Interviewer: How does a nanobody grip a largely helical patch where tyrosine rings and small side chains lie among charged groups? That is the problem posed by this site on ribosome hibernation promoting factor.

The target sequence: MQIEVHGQNIEVTDALRSYVEEKMTRLGRHGTRGELRVQLRVDKPDHRAEGNLKLPGGDYHADASAQTMYAAIDLLVDKLDRLLIKHKEKLTDHRRGDNPTRDGTFG

The starting nanobody: QVQLQESGGGLVQAGGSLRLSCAASGYNFSDYVMAWYRQAPGKEREFVAAILPNGHPVYADSVKGRFTISRDNAKNTVYLQMNSLKPEDTAVYYCAAEGIYYVGEEYYWGQGTQVTVSS

This is the structural model for those sequences.
Amino acid sequence: MQIEVHGQNIEVTDALRSYVEEKMTRLGRHGTRGELRVQLRVDKPDHRAEGNLKLPGGDYHADASAQTMYAAIDLLVDKLDRLLIKHKEKLTDHRRGDNPTRDGTFG
Amino acid sequence: QVQLQESGGGLVQAGGSLRLSCAASGYNFSDYVMAWYRQAPGKEREFVAAILPNGHPVYADSVKGRFTISRDNAKNTVYLQMNSLKPEDTAVYYCAAEGIYYVGEEYYWGQGTQVTVSS
């Protein structure tokens, strides 16, 4: 999983970047190779985290808000995880009809 | 106003271990992400590890599996256990505190402690 993290109106600290990268790297446990762009912003009192996920077979978007940026990232990763599960389920249904030979070779 | 004081630096042979401590005083310690940075001569300051108030740690790739960050909220102290030390770990190590509300608004730095790893 390739991950980019950008601040829209904040400076992304090293701790925050590492937290995002670690949390979003867990999305790779689904075996899906892709690109994730994370945008972070603060509109006081809200902290917003937005993710754009480009995968083979689909693009997905999610966002989350919370009282700290770390909490917003936690919510975002949960949403992206559910999207990846749905994406994997689509590929499983497609595979049952198509029987692709390269399964399990994405990473 | 948060004040940070590092200790535990020194000279150690390659393959050895050191444990750094950072004592914090001032505001509510549990409202801060605590971090370690390091700076080698002629290089830019580099992130090493951080630990969230709930104890969740994050690490730079260069130290994963060798360093362990921990915190004791009752003692207002953060630790860095450094194992399997290499000469490239030689640096001044700095403790930092980042407020968890409104990222970028509160940053505090210690004065640093020297770690020297010899072959």

Designer: The structures and outcomes are all computed from models of the interface, and none is measured. Numbering runs sequentially along each chain, without an antibody scheme. Each candidate is compared with the parent, the best design so far.

Interviewer: Does A50L, in CDR2, leave the nanobody binding better or worse?

Designer: Worse, in the prediction. The binder's A50 rests against target A15, and with leucine no reliable bound arrangement emerges. Space there is probably tight, so alanine stays.

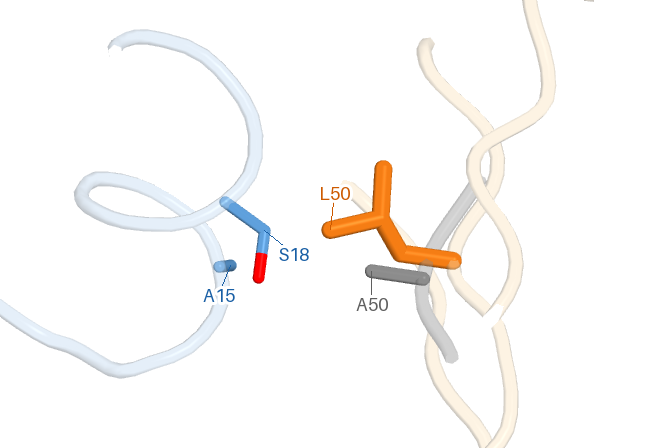
A50L beside target A15 and S18, with the old side chain gray, the new one orange and target residues blue. Each close-up shows one of several predicted models, with close polar atoms joined by dashes; some don't hold up in repeat predictions, and the text doesn't count them.

Interviewer: How would V103P, in CDR3, change engagement?

Designer: It strengthens predicted engagement and becomes the parent. Proline touches target L16 just as valine does, but its neighbors shift. A backbone hydrogen bond to target H47 passes from binder Y102 to Y101, Y102 leaves target P45, and binder I100 reaches target Y70. Proline's restricted backbone may set the loop in a more suitable shape.

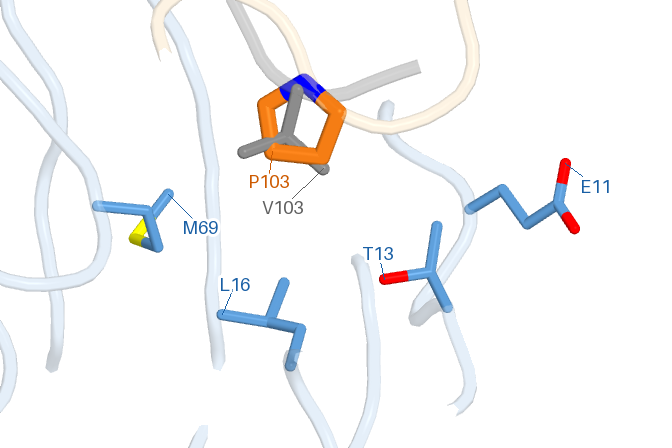
V103P with target E11, T13, L16 and M69.

Interviewer: Is binding enhanced by E98L, in CDR3?

Designer: No, predicted binding is greatly diminished. Binder E98 lies against target T13 and hydrogen-bonds to it. Leucine's side chain cannot make that bond, which may be why this candidate has no dependable placement.

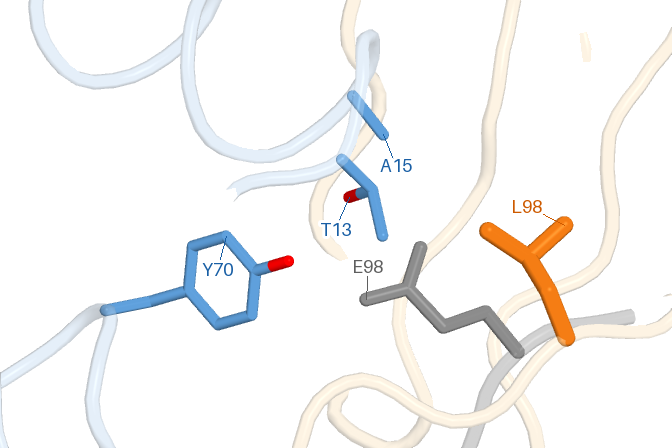
E98L with target T13, A15 and Y70.

Interviewer: What would you expect Y101G to do to binding strength?

Designer: Probably weaken it severely. In CDR3, Y101 leans on target T68 while its backbone bonds to target H47. With glycine, the modelled complex is uncertain. Removing the ring and loosening the backbone could both contribute.

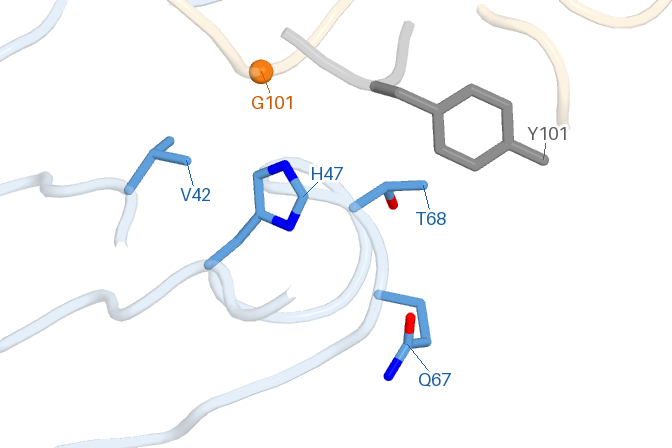
Y101G laid onto the parent's pose, with target V42, H47, Q67 and T68.

Interviewer: Tell me whether V33I+L52V binds better or worse than the parent.

Designer: Far worse, as modelled. Position 33 in CDR1 and position 52 in CDR2 both still touch target Y70, but the shorter V52 no longer reaches target Y19. The binder also loses H56's hydrogen bond to target E22 and I100's contact with Y70. Leucine's reach may matter, though neither replacement is tested alone.

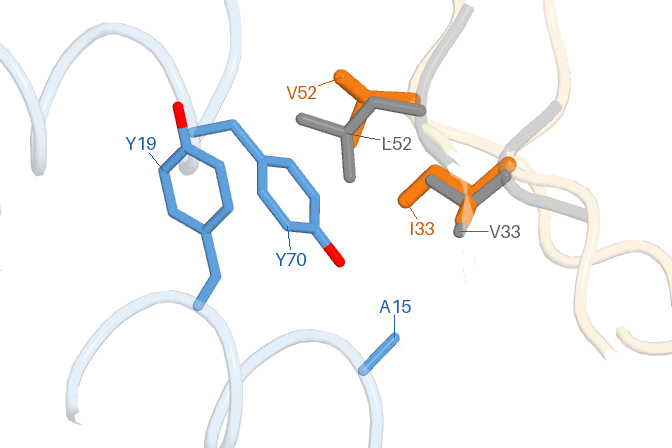
V33I+L52V with target A15, Y19 and Y70.

Interviewer: How would E98S+Y102E affect engagement?

Designer: It sharply weakens predicted engagement, leaving no trustworthy complex. Serine may be too short to bond to target T13, while glutamate replaces a CDR3 ring that lies against target V42, K44 and H47. Either could be responsible.

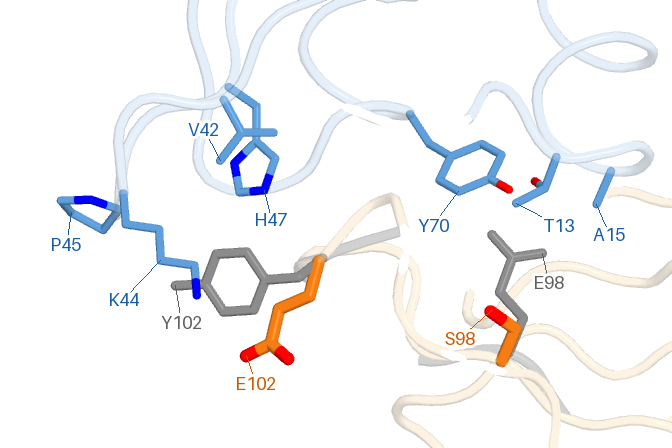
E98S+Y102E laid onto the parent's pose, with target residues including T13, V42, K44 and H47.

Interviewer: Does E98V enhance binding?

Designer: No, computed binding falls steeply, again without a clear placement. Valine also gives up the hydrogen bond to target T13. Together, the replacements here suggest that the binder needs both glutamate's length and its polar tip.

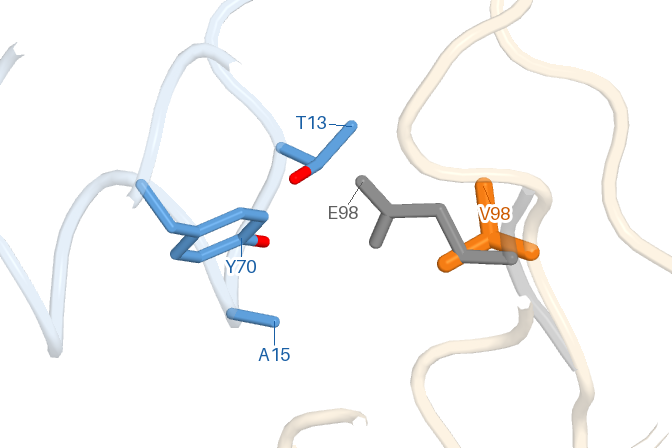
E98V laid onto the parent's pose, with target T13, A15 and Y70.

Interviewer: What do you expect from V58I+P103V?

Designer: Probably much weaker binding. In CDR2, isoleucine keeps valine's contacts with target S18 and Y19, but the restored V103 only grazes target L16 and nearby residues. Binder Y101 loses its bond to target H47, and binder A50 and Y102 part from target A15 and V42, respectively. That fits a role for proline in shaping the loop, although isoleucine may share the cost.

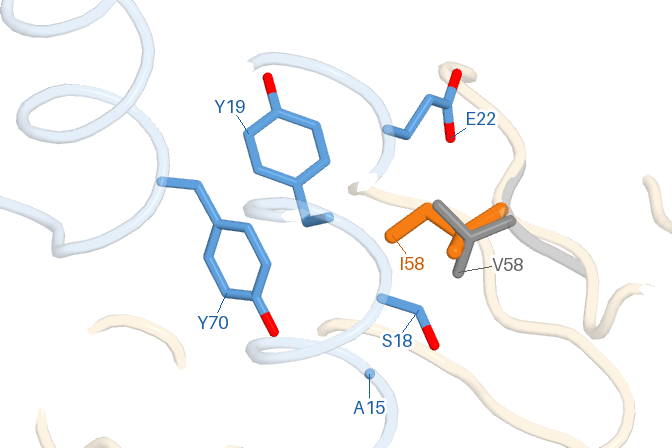
The V58I replacement with target A15, S18, Y19, E22 and Y70.

Interviewer: Is binding better or worse with P57R, in CDR2?

Designer: Far worse, by prediction. Both side chains merely brush target E22, and the only contact lost is binder A50's with target A15. The contacts explain little here; perhaps proline supports the loop's shape.

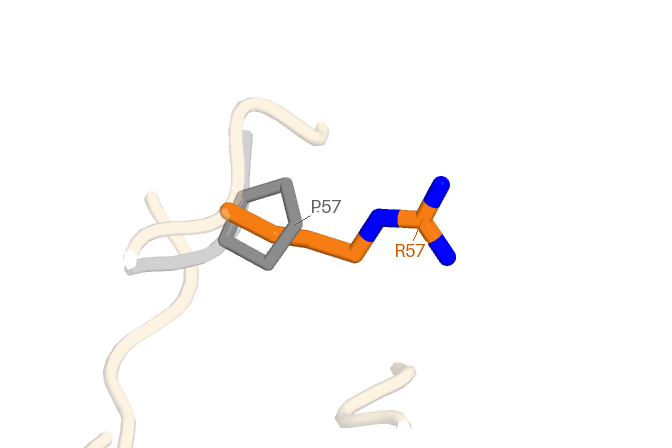
P57R, with no target residue close enough to be drawn.

Interviewer: How would A50L+V58L change engagement?

Designer: It greatly weakens modelled engagement. The parent's A50 meets target A15 and its V58 meets target S18 and Y19, whereas this candidate cannot be placed reliably. Since A50L also does harm alone, crowding there is a plausible cause.

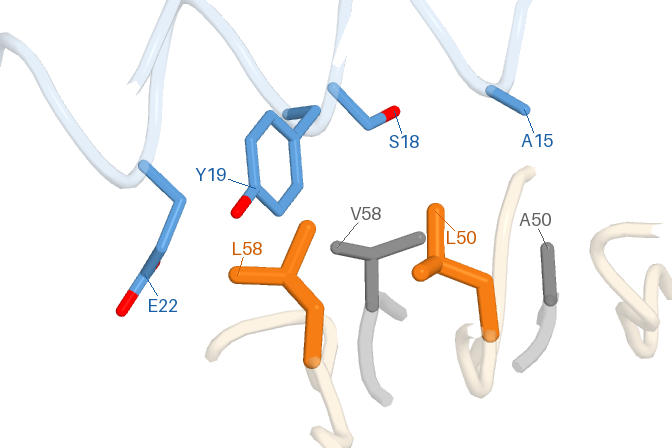
A50L+V58L with target A15, S18, Y19 and E22.

Interviewer: Is binding enhanced by V58L alone?

Designer: Yes, predicted binding is enhanced, and this becomes the parent. Leucine retains target S18 and Y19 and adds A15. Binder F47 and A50 give up their own contacts with A15, and binder E105 loses its salt bridge to target K44. The longer side chain seems to cover the helix better, a benefit hidden when it is paired with A50L.

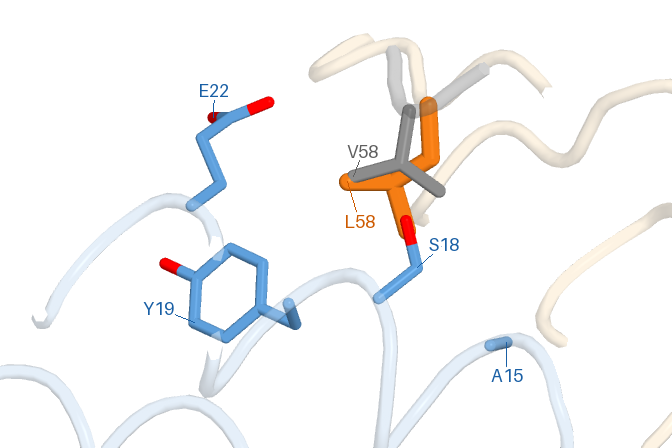
V58L with target A15, S18, Y19 and E22.

Interviewer: What would L58Y+Y59W do to binding strength, if anything?

Designer: I would expect a large drop. Binder L58 fits against target A15, S18 and Y19, while its neighbor Y59 only skims S18. Enlarging both yields no convincing complex, possibly through crowding, but their effects cannot be separated.

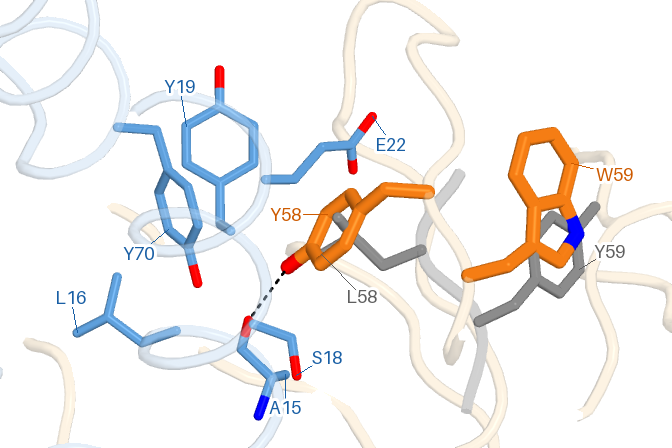
L58Y+Y59W with target residues including A15, S18, Y19 and E22.

Interviewer: Does H56E, in CDR2, leave binding better or worse?

Designer: Worse, in the model. Histidine lies on target Y19 and hydrogen-bonds to target E22; glutamate trades both for a salt bridge with target K23. Binder K64 and E105 also gain bridges to target E22 and K44, respectively, and binder Y102 meets target H47. Those gains apparently fail to repay what the ring provides.

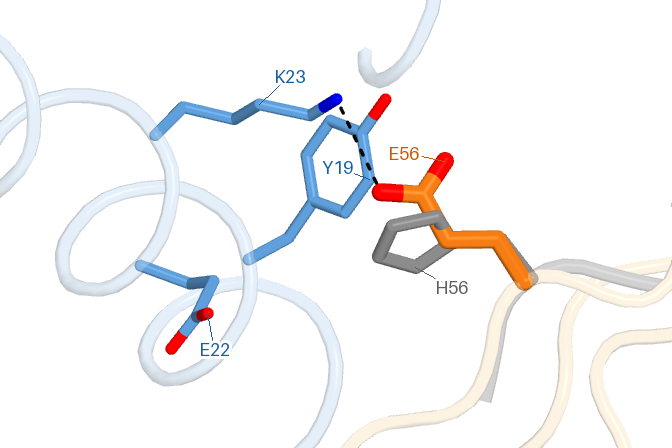
H56E with target Y19, E22 and K23.

Interviewer: How would P103A alter engagement?

Designer: It weakens predicted engagement. Alanine lacks proline's contact with target L16 and makes only glancing ones of its own. Binder Y101 loses its bond to target H47 and binder Y102 leaves target K44, although binder E105 regains its salt bridge. Like valine, alanine seems less able to hold CDR3 in shape.

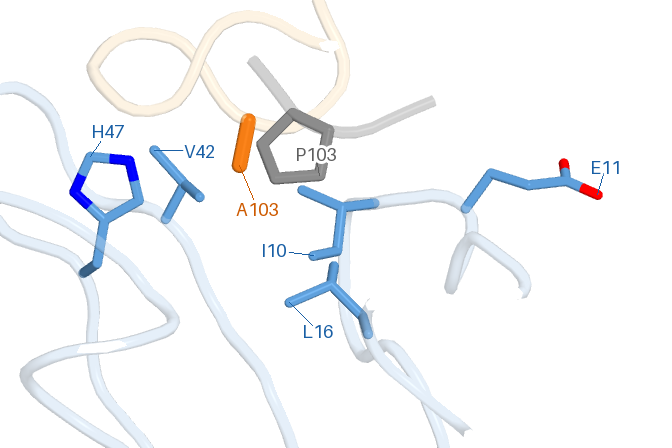
P103A with target I10, E11, L16, V42 and H47.

Interviewer: Is binding enhanced by H56F+G99N?

Designer: Yes, computed binding improves, and both replacements carry forward. Phenylalanine gives up the hydrogen bond to target E22 but lies across Y19, E22 and K23, presumably using the carbon stretches of the charged side chains. The binder also gains contacts from F47 to target S18, L58 to target E22 and P103 to target H47. Position 99, in CDR3, has no lasting target contact before or after. The ring is the easier explanation, but asparagine could act through loop shape.

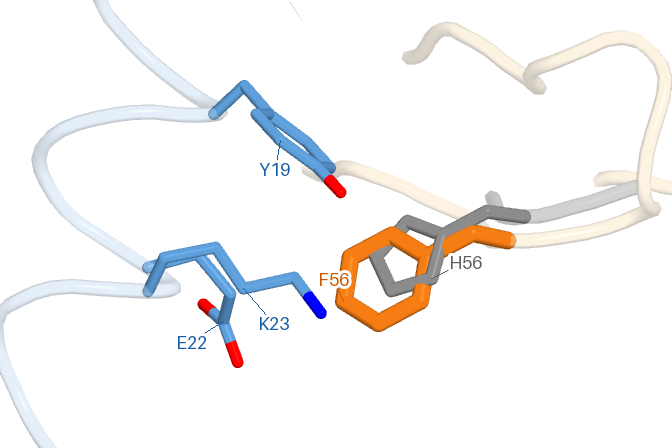
The H56F replacement with target Y19, E22 and K23.

Interviewer: What would you expect Y107F, in CDR3, to do to binding?

Designer: Probably nothing, so the parent stays. Tyrosine hardly reaches target T13 and phenylalanine makes no consistent contact, suggesting that the hydroxyl adds little.

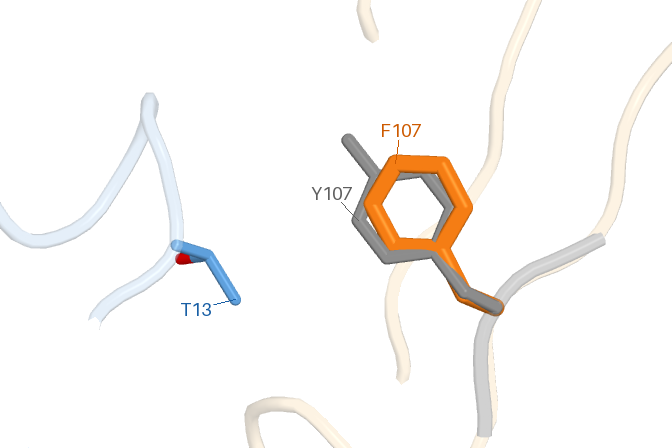
Y107F with target T13.

Interviewer: Tell me whether E105H, in CDR3, binds better or worse.

Designer: Neither; predicted binding looks about equal, and glutamate stays. In this parent, E105 again forms a salt bridge with target K44, while histidine finds no regular partner. That bridge comes and goes among the candidates and seems to contribute little.

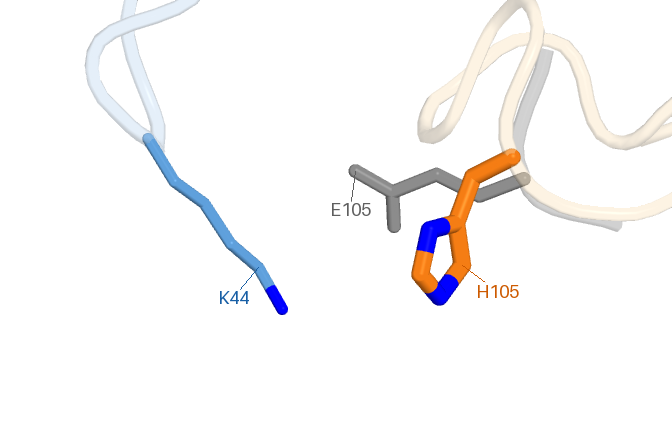
E105H with target K44.

Interviewer: Which design ranks highest overall?

Designer: The one carrying H56F+V58L+G99N+V103P. Its interface is confidently modelled, and it is predicted to bind far better than the start.

Its sequence: QVQLQESGGGLVQAGGSLRLSCAASGYNFSDYVMAWYRQAPGKEREFVAAILPNGFPLYADSVKGRFTISRDNAKNTVYLQMNSLKPEDTAVYYCAAENIYYPGEEYYWGQGTQVTVSS

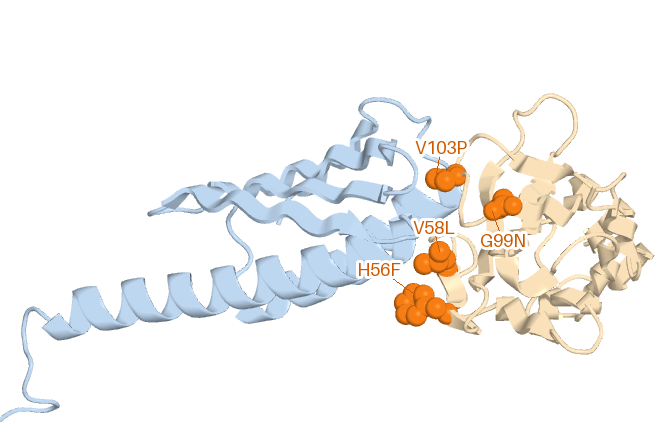
The whole final complex, with the target pale blue, the binder pale orange and side chains that differ from the start as orange spheres.

Interviewer: What does this target want from a binder?

Designer: The predictions favor hydrophobic CDR2 side chains with enough reach to cover the target helix from A15 to K23: leucines at 52 and 58 and a ring at 56, beside a small residue at 50. Binder V33, L52 and I100 gather around target Y70. Framework Y37 and F47 meet target D14, though neither is varied here.

In CDR3, they favor glutamate at 98, hydrogen-bonding to target T13 and Y70, and tyrosine at 101, resting on target T68 with its backbone bonded to target H47. Prolines are preferred at binder positions 103 and 57, probably for loop shape, while 105 and 107 tolerate the replacements tried.

They disfavor added bulk at binder position 50, large aromatics at 58 and 59 together, nonpolar residues at 98, glycine at 101, and trading the ring at 56 for a salt bridge.